A nanobody against the UPF0102 protein DBY38_07250

The surface that this nanobody covered on DBY38_07250, a UPF0102 protein from Eubacteriales, was mostly helical, with a piece of strand and some loop residues alongside. It mixed aromatic and aliphatic side chains with charged ones. Every structure and effect on binding described here came from a structure prediction model, so each is presumably a reasonable guess, and none was measured.

Target sequence: MKKFNKSIGTHGERLAGKFLERSNYKIIQYNFSCRYGEVDIIALDKDVLCFIEVKSRFSLLYGSPREAVTCFKLKKLYKCAEFFILKHNISNINCRIDVIEVYFNYNNNLSKINHLKNVI

Starting nanobody, numbered sequentially and not by an antibody scheme: EVQLVESGGGVVQPGGSLRLSCAASGFTISSSVMSWVRQAPGKGPEWVSSIYPLFNLILYADSVKGRFTISRDNSKNTLYLQMNSLRPEDTALYYCAKEKVLSDEYDYSSQGTLVTVSS

Backbone model:
Amino acid sequence: MKKFNKSIGTHGERLAGKFLERSNYKIIQYNFSCRYGEVDIIALDKDVLCFIEVKSRFSLLYGSPREAVTCFKLKKLYKCAEFFILKHNISNINCRIDVIEVYFNYNNNLSKINHLKNVI
Amino acid sequence: EVQLVESGGGVVQPGGSLRLSCAASGFTISSSVMSWVRQAPGKGPEWVSSIYPLFNLILYADSVKGRFTISRDNSKNTLYLQMNSLRPEDTALYYCAKEKVLSDEYDYSSQGTLVTVSS
């Protein structure tokens, strides 16, 4: 992730990746894209394949999910995950969808990382 | 040969409950995206709910959230829809369907069972 200084989103994804590595996750890929959608981080938590969305936020205000948009988004994420699994000929794997919230204070410094596991 | 055979429809009063069943043969339902779809008289198909092989993902249309529950019994290769707190607007022909891999399209569907919520 050499685009550190381009946007808060790219910075948040880099910080989420470092957080995951410190938590003994094995990063498989950043920014996986296919015709069905995209996934910010794909990583292993031991034997669980995690498809991770990164949300960068200012201040400690957290947002509530938008359920109608969430359903449509989850369908796209599902197809992207299914494509990844087929492309890499993966079988008999436990899968999970996670969200990592990266909070920045008003000086654009990291304030908090909140890892929401298995959000479905 | 893939077959989907549904049952459990009928007439019920508002506030009542019904459970629909969809028995599958020719494929394993636990490895497919399975859906319930309904079609009210004079209207187009409306997606109700889907159950997915990955993530134990289950999705519902906003109109049925909290009232309907999709489930499956893999030993019987059967899909279920538990419908509670039924309303007149739930009146429709209900059918189950199997999605194609990496597609939004259904490759198989059942003929449908009528659910009528009496006025």

In the starting model, the target's Tyr78 was surrounded by binder residues Val33, Tyr52, Leu54, Phe55 and Leu57, with Phe55 also reaching the strand. The binder's Trp47 and Leu59 lay against target Cys71 and Lys75. Toward the other end of the helix, binder Leu102 met target Glu82, Phe83 and Leu86, along with the loop residue Tyr36.

The model suggested that L102K left affinity for the target far lower than before. Leucine had rested against target Tyr36, Glu82, Phe83 and Leu86, with backbone hydrogen bonds to Tyr36 and Glu82, whereas the lysine variant could not be placed reliably. Although lysine might have paired with Glu82, bringing a charge onto the nonpolar Phe83 and Leu86 probably cost more than it returned.

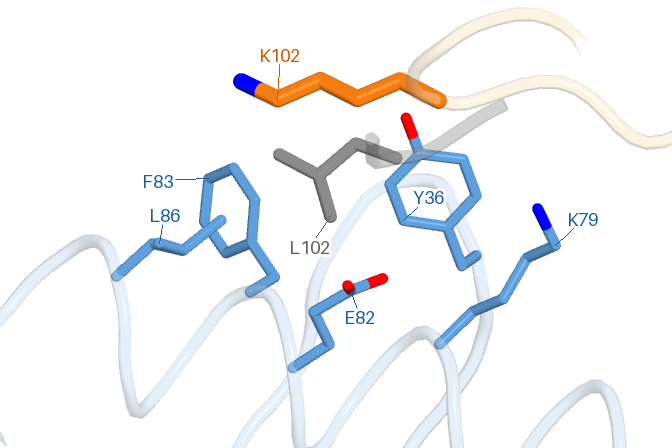
L102K near target Tyr36, Glu82, Phe83 and Leu86, with the old side chain in gray, the new one in orange and target residues in blue. Throughout, dashed lines are the polar contacts of just the one model drawn; a bond that most other predictions lack is treated as absent in the text.

The L59F variant was a weaker predicted binder than the working design, which was still the starting sequence. Leu59 had fitted against target Cys71, Leu74 and Lys75, and with phenylalanine no dependable binding arrangement emerged. Since both residues are hydrophobic, the likely difficulty was the size and flat shape of the ring against the helix.

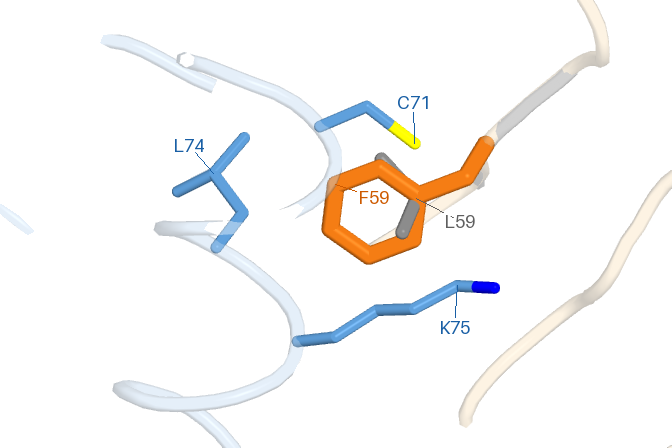
L59F laid onto the earlier design's pose, beside target Cys71, Leu74 and Lys75.

With L57V, the binder underperformed the working design by a wide margin in the prediction. Leucine had touched target Tyr78 and Ile120, but the valine variant's position on the target was uncertain. Valine is shorter and branches next to the backbone, so it may have lacked the reach to cover those side chains.

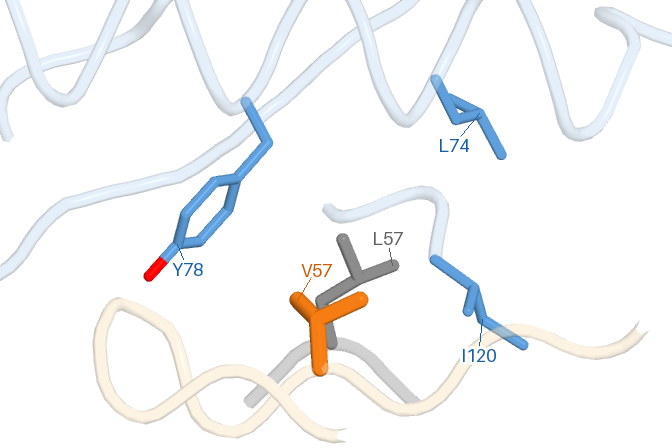
L57V with target Leu74, Tyr78 and Ile120.

The modelled grip of the L102D variant loosened sharply. Where leucine had covered target Phe83 and Leu86, aspartate gave no convincing complex. A short carboxylate would offer that patch little nonpolar surface and could repel target Glu82. Together with the lysine result, this suggested that the site disfavored charge of either sign.

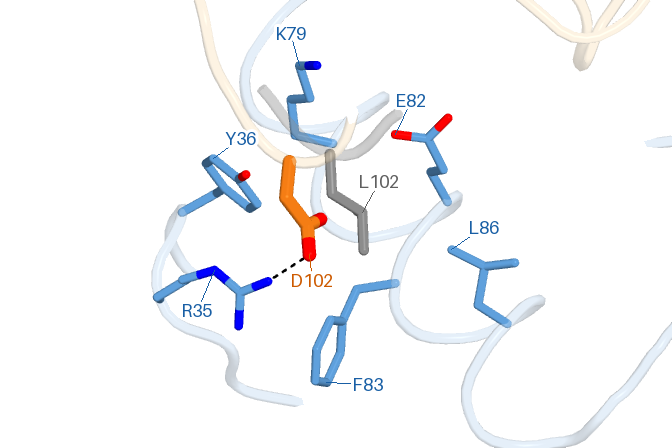
L102D among target Arg35, Tyr36, Lys79, Glu82, Phe83 and Leu86.

Our model suggested that Y52L hindered recognition of the target. The binder's Tyr52 had leaned against target Tyr78, and the leucine variant did not settle into a trustworthy orientation. Leucine kept the hydrophobic character, but perhaps could not reproduce the broad contact available between aromatic rings.

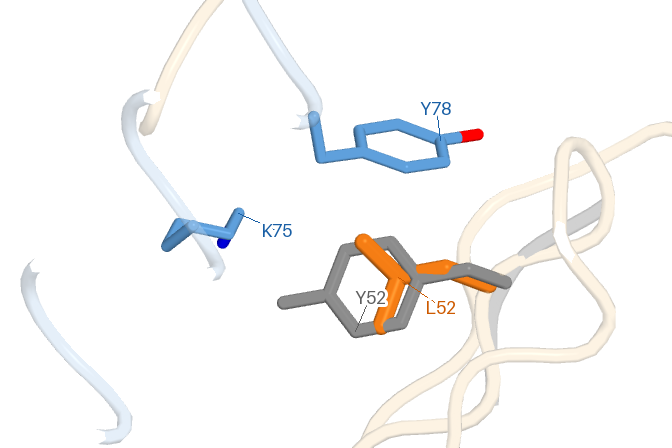
Y52L beside target Lys75 and Tyr78.

When D104L was applied, predicted binding went up. Aspartate had only grazed target Lys79, while leucine lay against Tyr36, Lys75 and Lys79. Lysine has a long hydrocarbon stem beneath its charge, and these stems and the tyrosine ring plausibly made a good seat for leucine. Elsewhere, binder Lys100 gained a backbone hydrogen bond to target Lys79, and binder Leu102 gave up both its packing and its hydrogen bond with target Tyr36. This variant became the working design.

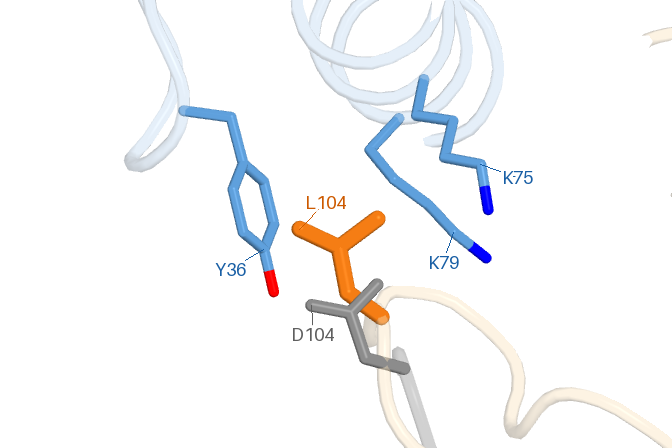
D104L with target Tyr36, Lys75 and Lys79.

According to the model, K100D left affinity far below that of the new working design. Lys100 had made a backbone hydrogen bond to target Lys79, and the aspartate variant had no reliable placement. The contacts did not explain so large a loss, since an acid might have been expected to suit a lysine-rich helix. A change in the shape of the binder's loop was one possibility.

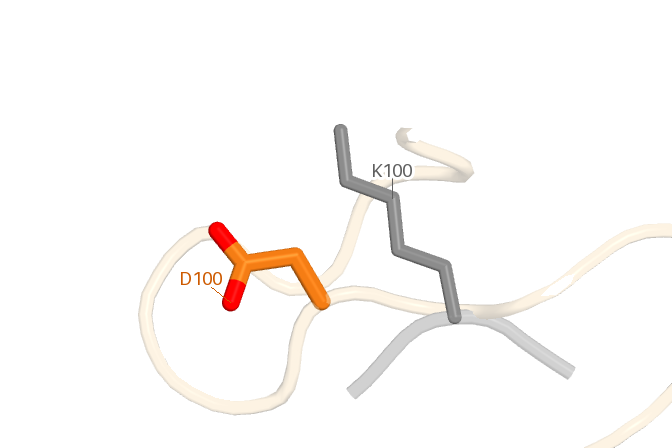
K100D, with no target residue close enough to be drawn.

The V101P variant was computed to be a weaker binder than the working design. Valine had only brushed target Lys79, Glu82 and Leu86, and proline made no consistent contact. Its neighbors also suffered: binder Lys100 lost its backbone hydrogen bond to target Lys79, and binder Leu104 came away from target Lys75. Proline restricts the backbone and lacks an amide hydrogen, so it probably distorted the loop that presented those residues.

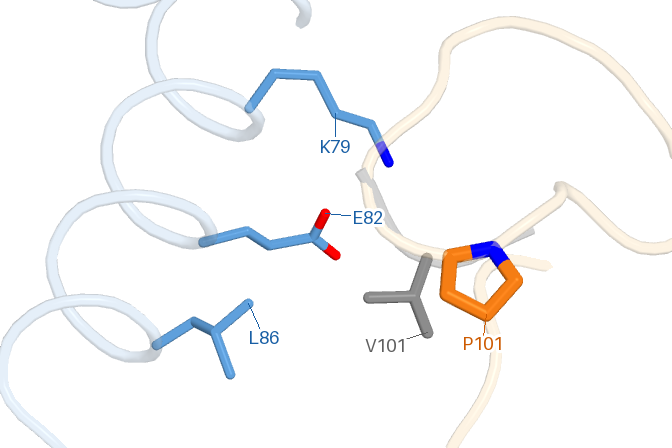
V101P near target Lys79, Glu82 and Leu86.

When Y52M was assessed, the binder fell far short of the working design in predicted binding. The tyrosine's contact with target Tyr78 gave way to a complex too uncertain to interpret. As with leucine, a nonpolar side chain without a ring seemed a poor substitute, and methionine's flexibility may have added to the cost.

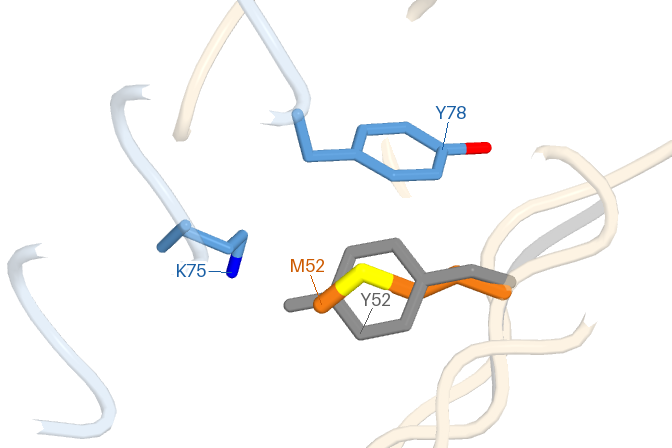
Y52M beside target Lys75 and Tyr78.

The predicted grip of the F55Y variant loosened greatly. Phe55 had nestled among target Phe51, Tyr78, Ala81, Cys95, Arg96, Ile97 and Ile120, in a largely hydrophobic pocket between helix and strand. With tyrosine, the model found no credible fit. The only addition was a hydroxyl, which suggested that the pocket lacked either room for it or a partner to repay its removal from water.

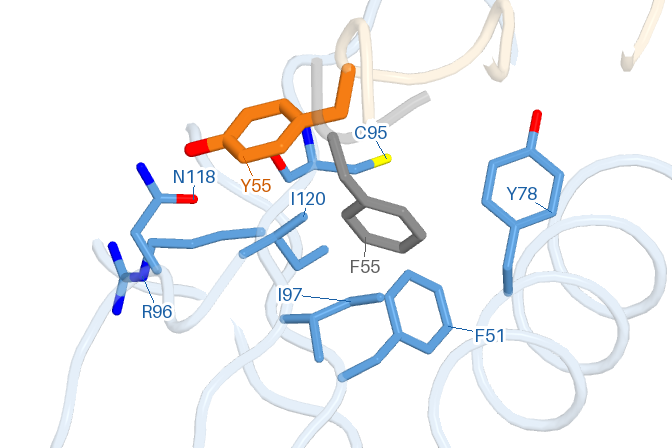
F55Y among target Phe51, Tyr78, Cys95, Arg96, Ile97, Asn118 and Ile120.

Our model indicated that L57M enhanced recognition of the target. In the working design, Leu57 had been packing only against target Ile120, whereas methionine reached Leu74 and Tyr78 as well. Its longer, unbranched chain could apparently span this nonpolar patch, a reading consistent with the loss seen for the shorter valine. The replacement was carried forward, making D104L+L57M the working design.

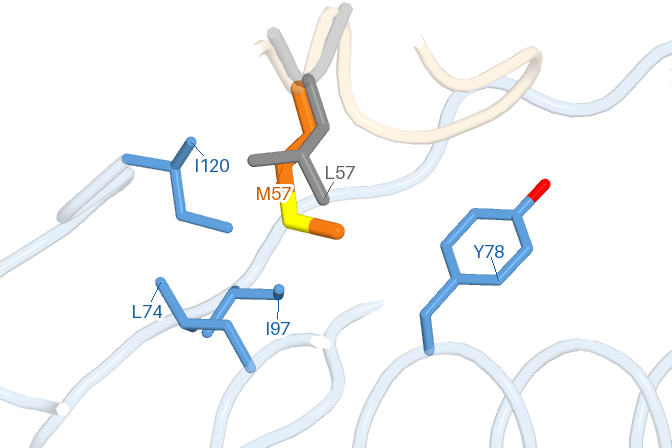
L57M with target Leu74, Tyr78, Ile97 and Ile120.

With S103W applied, computed binding went down steeply. Tryptophan kept the backbone hydrogen bond that serine had made to target Lys79 and added packing against target Arg35, while binder Glu99 came to rest against Lys79. These gains did not account for the result. The bulky ring may have strained the loop, and added contact was evidently no guarantee of a better prediction.

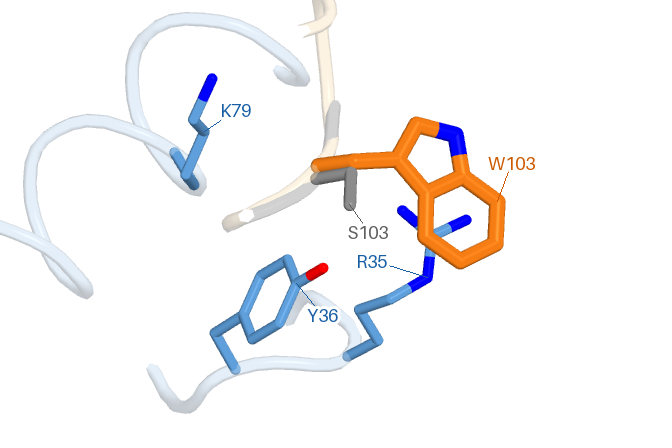
S103W near target Arg35, Tyr36 and Lys79.

The model suggested that Y52N left affinity lower than before. Asparagine scarcely reached target Tyr78, against which the tyrosine had packed. Binder Leu54 lost its packing on Tyr78 and picked up target Cys95, and binder Met57 lost target Leu74. Binder Glu99 gained packing and a hydrogen bond with Tyr78, apparently without making up the difference. The ring at position 52 may therefore have helped to arrange its neighbors as well as supplying its own contact.

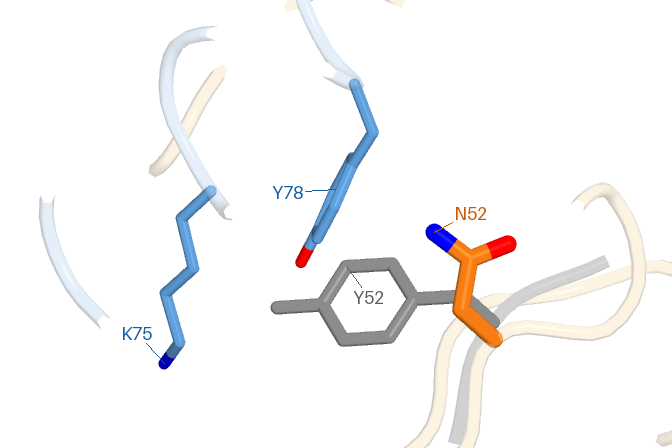
Y52N beside target Lys75 and Tyr78.

The M57D variant was predicted to be a much weaker binder than the working design. Methionine had bridged target Leu74, Tyr78 and Ile120, and with aspartate the binding mode was unresolved. Being both short and charged, aspartate probably sacrificed that reach while placing a carboxylate against nonpolar side chains.

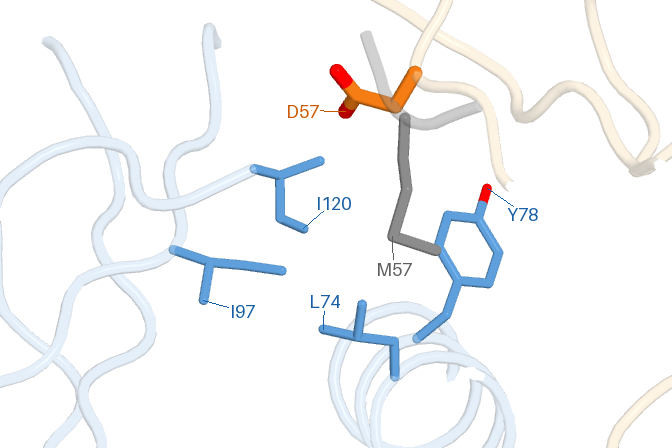
M57D laid onto the earlier design's pose, with target Leu74, Tyr78, Ile97 and Ile120.

On assessment of L102F, the binder underperformed the working design in the model. Phenylalanine retained leucine's backbone hydrogen bond to target Glu82 and its packing against Glu82, Phe83 and Leu86, and binder Ser103 gained a hydrogen bond to target Tyr36. The contacts offered no clear cause, although the larger ring may have fitted less comfortably.

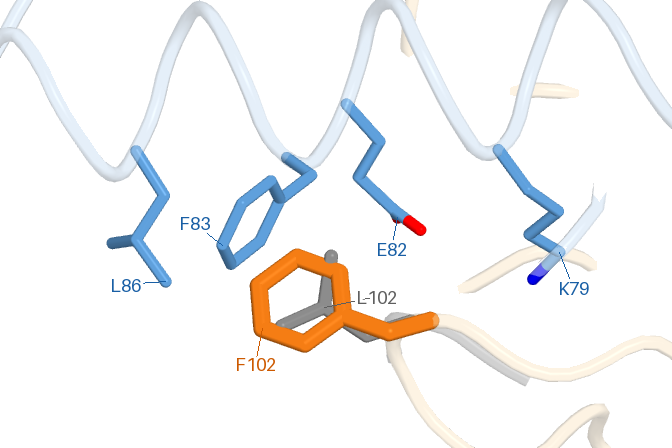
L102F near target Lys79, Glu82, Phe83 and Leu86.

The expected grip of the L102V variant neither tightened nor loosened appreciably. Valine kept the backbone hydrogen bond to target Glu82 and the packing against Glu82 and Phe83, but no longer reached Leu86. That contact thus seemed dispensable when the side chain remained aliphatic. The working design kept its leucine.

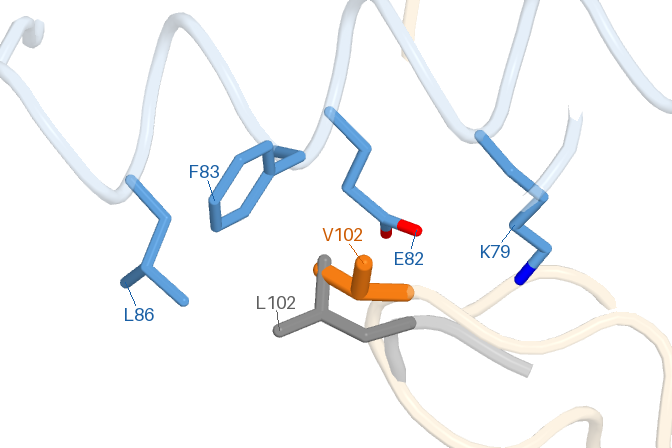
L102V near target Lys79, Glu82, Phe83 and Leu86.

The best design overall was D104L+L57M. It was predicted to bind far better than the starting nanobody, with moderate confidence in the modelled interface.

Final sequence: EVQLVESGGGVVQPGGSLRLSCAASGFTISSSVMSWVRQAPGKGPEWVSSIYPLFNMILYADSVKGRFTISRDNSKNTLYLQMNSLRPEDTALYYCAKEKVLSLEYDYSSQGTLVTVSS

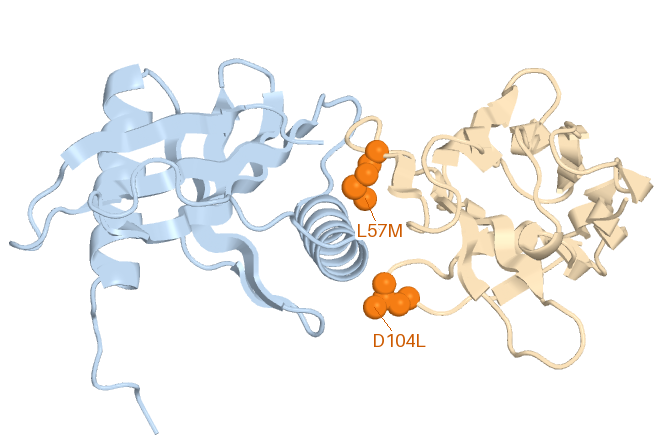
The whole final complex, with the target in pale blue, the binder in pale orange and the side chains changed by D104L+L57M as orange spheres.

The predictions favored a closely fitted hydrophobic surface around the target's Tyr78. On the binder, this meant phenylalanine at 55 in the pocket between helix and strand, tyrosine at 52 against Tyr78, and the long, flexible methionine at 57 across target Leu74, Tyr78 and Ile120. Leucine was preferred to phenylalanine at 59. Binder Val33, Trp47 and Leu54 also contributed contacts but were never varied.

In the binder's loop from 99 to 104, the predictions favored leucine or valine at 102 against target Glu82 and Phe83, and leucine over aspartate at 104 against target Tyr36, Lys75 and Lys79. In the final model, this loop held target Lys79 through a salt bridge from Glu99 and backbone hydrogen bonds from Lys100 and Ser103, and it fared best with Lys100, Val101 and Ser103 left alone. The replacements to avoid, by these predictions, were a hydroxyl on the ring at 55, loss of the ring at 52, a short or acidic residue at 57, charge at 102, aspartate at 100, proline at 101, and aromatic bulk at 59, 102 or 103.